# Designing a nanobody against GreA

The target is GreA, a transcription elongation factor from Paenibacillus, though the sequence may cover only one domain. The site is a helical surface mixing hydrophobic and charged side chains.

Target sequence: MNNFDMRDRILQQLVRLEESKTDFLDHFPLPAGYEERRSVAILMERYVHRLEKLLFFLTHDSGFRLNFVIIDSTVTIMNTQLNTLESYKICFPDNSEVDAGHISFLSPIGRQLLLAPIYTNVNLTVPDGECEYVVNQITFS

Starting nanobody: QVQLQESGGGLVQAGGSLRLSCAASGSISYYLFLTWYRQAPGKQREWVATMLRRGDEYYASSVEGRFTLSRDNAKNTVYLQMNSLKPEDTAVYYCNLYGVRGDYWGQGTQVTVSS

Numbering runs sequentially along each chain rather than following an antibody scheme. Every structure and outcome here is computed, with effects on binding inferred from models of the complex rather than measured.

Initially, the nanobody's Phe33, Trp47, Thr50, Leu52 and Tyr58 surround the target's Phe56, while its Arg53, Arg54 and Asp56 form salt bridges. Of its three binding loops, CDR2 supplies most of these residues. All mutations are in the nanobody, each round starting from the best design so far.

## Round 1: Leu34Met and Glu57Lys

What happens with Leu34Met in CDR1 and the charge reversal Glu57Lys in CDR2? They are predicted to be harmless but no help, so the starting design stays. Neither position touches the target consistently before or after, which probably explains the indifference.

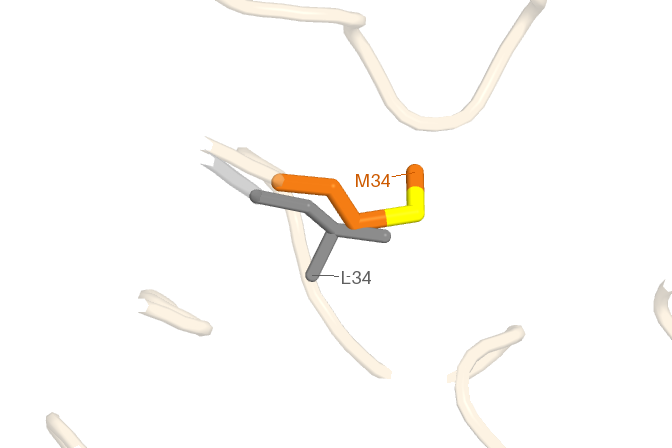
Leu34Met has no target residue near enough to draw; close-ups show old side chains in gray, new ones in orange and target residues in blue. Throughout, dashed lines are the polar contacts of just the one model drawn; a bond that most other predictions lack is treated as absent in the text.

## Round 2: Thr50Tyr and Leu52Trp

How does CDR2 fare with the larger rings of Thr50Tyr and Leu52Trp? Predicted affinity is far lower, and no reliable binding arrangement emerges. Both original residues rest against the target's Phe56, with Leu52 also meeting its Lys53. The rings may be too bulky for this space.

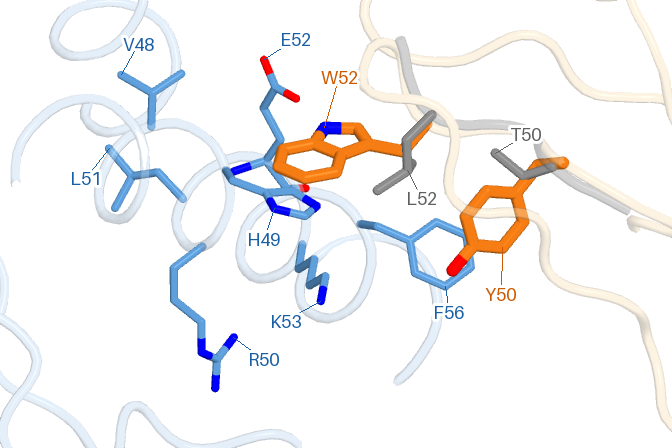
Thr50Tyr and Leu52Trp are overlaid on the earlier pose, near the target's Glu52, Lys53 and Phe56.

## Round 3: Thr50Arg, Arg53Lys and Val100Tyr

What about Thr50Arg and Arg53Lys in CDR2, with Val100Tyr in CDR3? These are expected to hurt badly, leaving the complex uncertain. Originally, Thr50 touches the target's Phe56, Arg53 pairs with its Glu18 and Glu52, and Val100 meets its Leu11 and Val15. A long, charged arginine may fit poorly beside Phe56, but any of these mutations could be responsible.

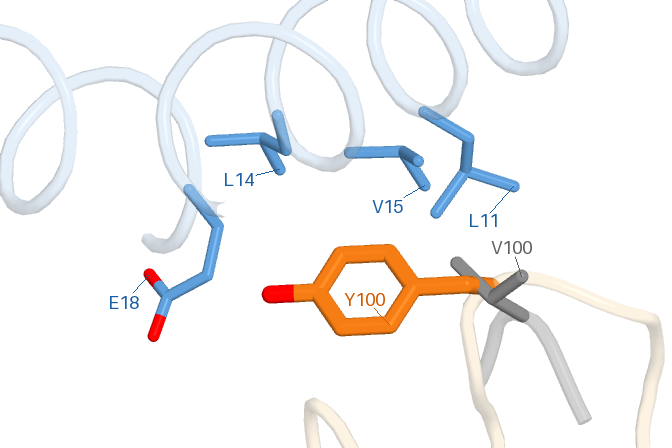
Val100Tyr appears with the target's Leu11, Leu14, Val15 and Glu18.

## Round 4: Asp56Glu and Val100Leu

What does adding a carbon to each side chain do in Asp56Glu and Val100Leu? Predicted affinity is higher, and both mutations are carried forward. Leu100 keeps valine's contacts with the target's Leu11 and Val15 and extends to Leu14 and Glu18. Glu56 retains the packing and hydrogen bond with the target's His49 but loses the salt bridge to Lys53. Fuller coverage of the hydrophobic patch is the likelier benefit, though neither mutation is tested alone.

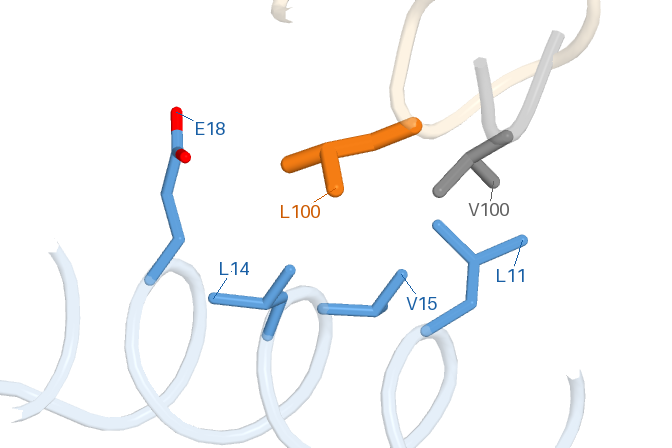
Val100Leu is shown beside the target's Leu11, Leu14, Val15 and Glu18.

## Round 5: Leu32Ile, Tyr58Phe and Asp103Glu

Do the conservative swaps Leu32Ile, Tyr58Phe and Asp103Glu, one per loop, matter? They are predicted to be helpful and join the best design so far. The contacts do not explain why. Position 32 still touches the target's Glu52, position 58 still lies against its Phe56 and Phe57, and position 103 makes no lasting contact. The nanobody's Glu56 even loses its hydrogen bond to the target's His49.

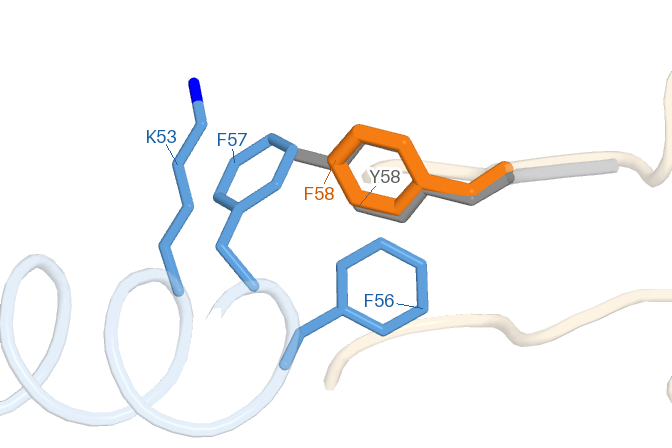
Tyr58Phe is drawn with the target's Lys53, Phe56 and Phe57.

## Round 6: Ile32Ser, Leu52Phe and Leu100Arg

What follows when Ile32Ser, Leu52Phe and Leu100Arg replace aliphatic side chains across the loops? Predicted affinity falls sharply, despite added contacts. Ser32 gains a hydrogen bond to the target's Glu52, Phe52 also reaches that glutamate, and Arg100 adds a salt bridge to Glu18. The nanobody's Tyr37 and Tyr98 pick up the target's His60 and Leu55, respectively. Perhaps these gains cannot offset crowding at position 52 or placing a charge against the target's Leu14 and Val15.

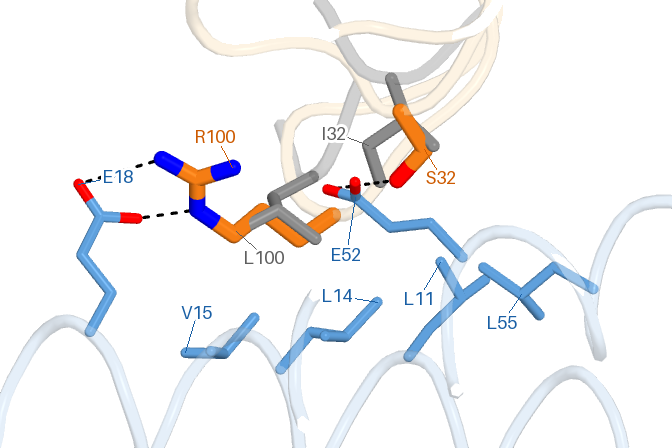
Leu100Arg and Ile32Ser appear with the target's Leu14, Val15, Glu18 and Glu52.

## Round 7: Ile32Leu, Leu52Ile and Phe58Leu

How do the all-hydrophobic exchanges Ile32Leu, Leu52Ile and Phe58Leu perform? They are predicted to be very harmful, and the nanobody cannot be placed with confidence. Leucine at position 32 already met the target's Glu52 in the starting design, so suspicion falls on CDR2. Shifting the branch at position 52 or removing the ring at 58 may spoil the fit around the target's Phe56.

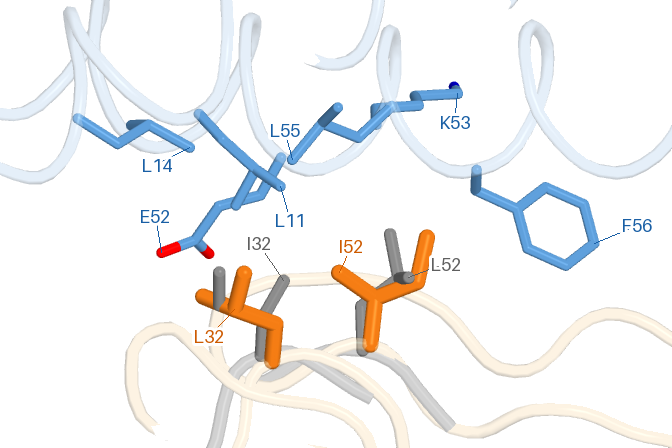
Ile32Leu and Leu52Ile are shown near the target's Glu52, Lys53, Leu55 and Phe56.

## Round 8: Ile32Val, Phe33Ile and Tyr98Phe

What comes of trimming CDR1 with Ile32Val and Phe33Ile, and CDR3 with Tyr98Phe? The combination is expected to hurt considerably. Val32 still touches the target's Glu52, and Phe98 spreads from its Leu11 to Arg7 and Leu55. However, Ile33 keeps only the target's Leu55, losing Phe56, while the nanobody's Phe58 leaves Phe57. Reduced aromatic packing plausibly outweighs the gains, which include the nanobody's Tyr37 meeting His60.

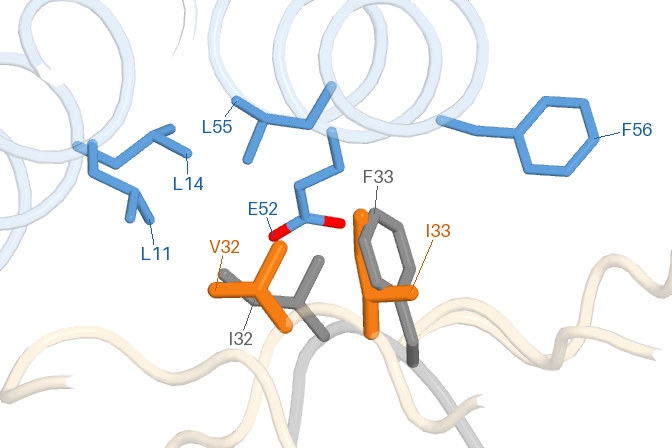
Phe33Ile and Ile32Val appear beside the target's Glu52, Leu55 and Phe56.

## Round 9: Tyr31Val, Leu34Thr and Arg54Asn

What is the effect of Tyr31Val and Leu34Thr in CDR1, with Arg54Asn in CDR2? They are expected to help, and all are kept. Asn54 stays against the target's His49 but gives up arginine's salt bridge to Glu45. Positions 31 and 34 make no stable contact before or after, yet the nearby Tyr30 now packs against the target's Glu18 and Glu52, hydrogen bonding to the latter. The mutations may work indirectly by repositioning CDR1.

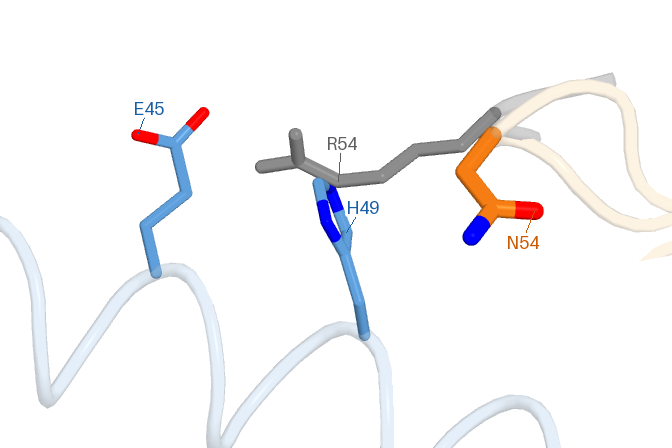
Arg54Asn is shown with the target's Glu45 and His49.

## Round 10: Phe33Ile, Thr50Tyr and Arg101His

Where do Phe33Ile, Thr50Tyr and CDR3's Arg101His lead together? Predicted affinity is much lower, with no dependable model of the complex. Phe33 and Thr50 both border the target's Phe56, so shrinking one and enlarging the other may disrupt that cluster. Histidine, shorter and mostly uncharged, is also unlikely to preserve Arg101's salt bridge to the target's Glu19.

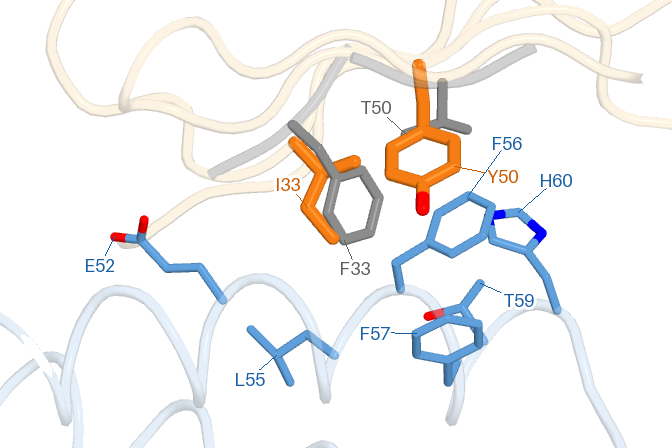
Phe33Ile and Thr50Tyr appear near the target's Leu55, Phe56 and His60.

## Round 11: Phe58Tyr and Tyr98Leu

What if Phe58Tyr restores a hydroxyl in CDR2 while Tyr98Leu removes a ring in CDR3? Predicted affinity is essentially unchanged, and the best design so far stands. Tyr58 keeps the target's Phe56 but loses Lys53, as does the nanobody's Glu56, whose salt bridge had re-formed. Leu98 keeps the target's Leu11 and adds Arg7. These shifts may be minor or may cancel.

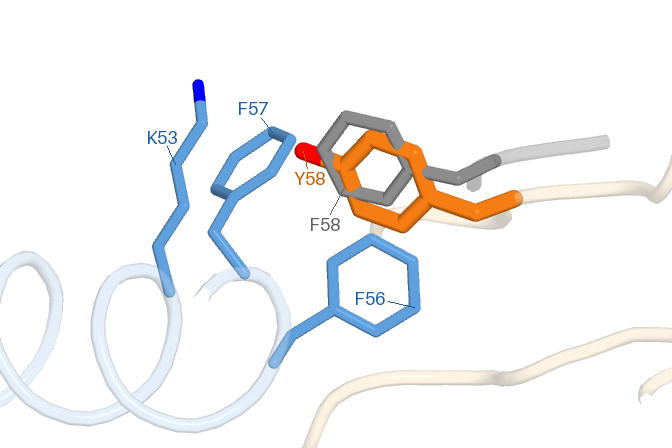
Phe58Tyr is drawn beside the target's Lys53, Phe56 and Phe57.

## Round 12: Ile32His and Arg53Asn

How do the polar replacements Ile32His in CDR1 and Arg53Asn in CDR2 turn out? They are predicted to be strongly harmful. His32 hydrogen bonds to the target's Glu52 and trades Leu55 for Leu14. Short, neutral Asn53 only grazes Glu52, losing arginine's salt bridge. The nanobody's Tyr30, Phe58 and Leu100 also shed contacts, suggesting that the interface loosens more widely.

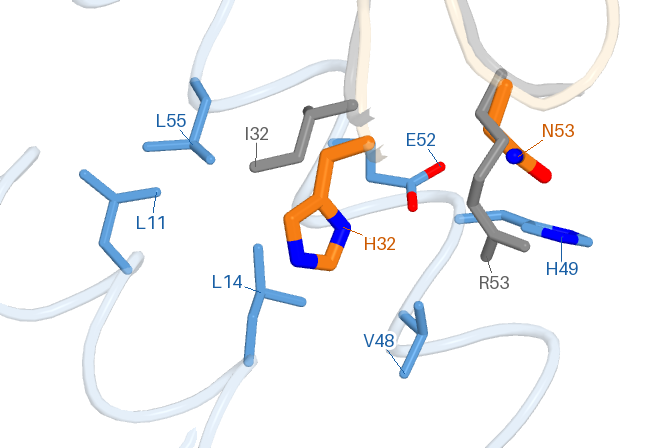
Ile32His and Arg53Asn appear with the target's Leu14, Glu52 and Leu55.

## Round 13: Tyr30Ala and Arg53Lys

What results from pairing Tyr30Ala in CDR1 with the charge-preserving Arg53Lys? Predicted affinity is lower. Ala30 loses tyrosine's packing and hydrogen bonding at the target's Glu18 and Glu52. Lys53 keeps the salt bridge to Glu52 but not arginine's packing, so charge alone seems insufficient here. Elsewhere, the nanobody's Tyr98 gains the target's Leu55 and its Phe58 loses the target's Lys53.

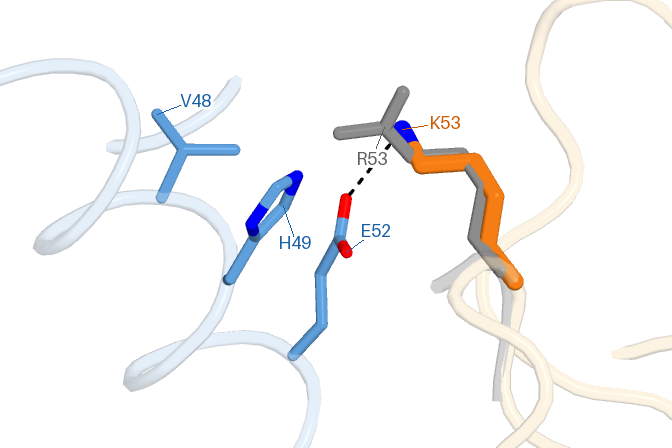
Arg53Lys is shown near the target's Val48, His49 and Glu52.

## Round 14: Thr50Glu, Leu52Glu and Arg101Tyr

What do two acids in CDR2, Thr50Glu and Leu52Glu, do alongside Arg101Tyr? They are expected to hurt severely, and no trustworthy pose is found. Although the target's Lys53 is nearby, both acids replace residues touching its Phe56, where burying charge is probably costly. Tyrosine also lacks the charge that pairs Arg101 with the target's Glu19.

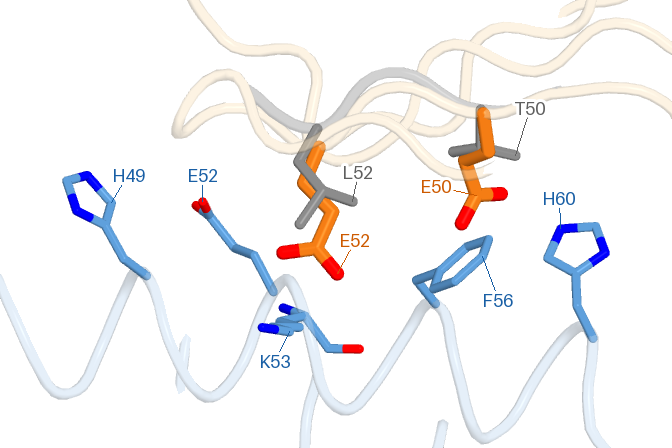
Thr50Glu and Leu52Glu are overlaid on the earlier pose, beside the target's Glu52, Lys53 and Phe56.

## Round 15: Tyr30His and Phe58Gln

How does the design respond to Tyr30His in CDR1 and Phe58Gln in CDR2? Predicted affinity drops steeply. His30 holds none of tyrosine's contacts with the target's Glu18 and Glu52. Gln58 still touches the target's Phe56 but loses Lys53, and the nanobody's Ile32 slips off Leu55. Larger aromatic side chains seem to suit both positions better.

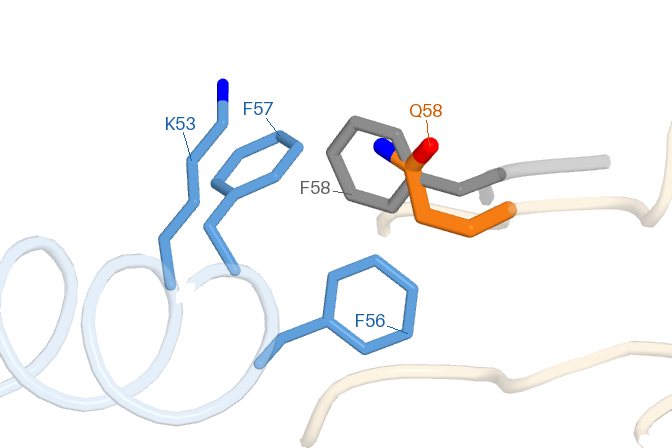
Phe58Gln appears with the target's Lys53, Phe56 and Phe57.

## The final design

The best design overall comes from round 9, with a confidently modelled interface and far higher predicted affinity than the start. It carries Tyr31Val, Leu32Ile, Leu34Thr, Arg54Asn, Asp56Glu, Tyr58Phe, Val100Leu and Asp103Glu.

Final nanobody: QVQLQESGGGLVQAGGSLRLSCAASGSISYVIFTTWYRQAPGKQREWVATMLRNGEEFYASSVEGRFTLSRDNAKNTVYLQMNSLKPEDTAVYYCNLYGLRGEYWGQGTQVTVSS

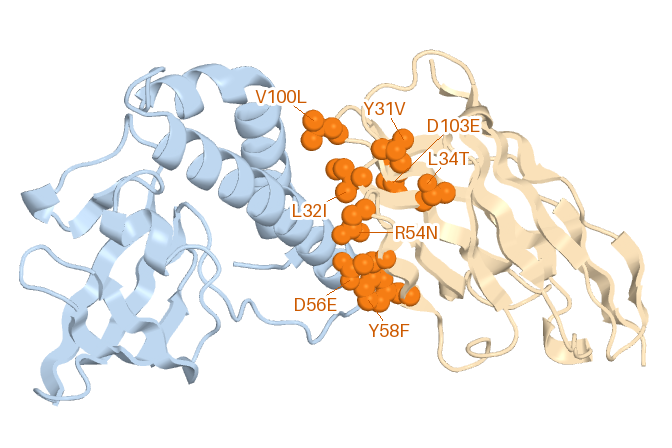
The final complex shows the target in pale blue, the nanobody in pale orange and side chains differing from the start as orange spheres.

## What this target wants from a binder

The predictions favor a snug, uncharged enclosure for the target's Phe56: the nanobody's Phe33 and Trp47, a small Thr50, Leu52, and an aromatic ring at 58. They also favor aliphatic side chains at nanobody positions 32 and 100, with isoleucine against the target's Leu55 and leucine over its Leu14 and Val15.

Around this packing, the preferred design matches the target's Glu52 with Tyr30 and Arg53, its Glu19 with Arg101, and its Lys53 with Glu56.

Because mutations come in groups, individual preferences remain inferences. Still, the predictions argue against bulk or charge at nanobody position 50, replacing Leu52 or Arg53, shrinking the aromatics at 30, 33 and 58, and trading hydrophobic side chains at 32 and 100 for extra polar bonds.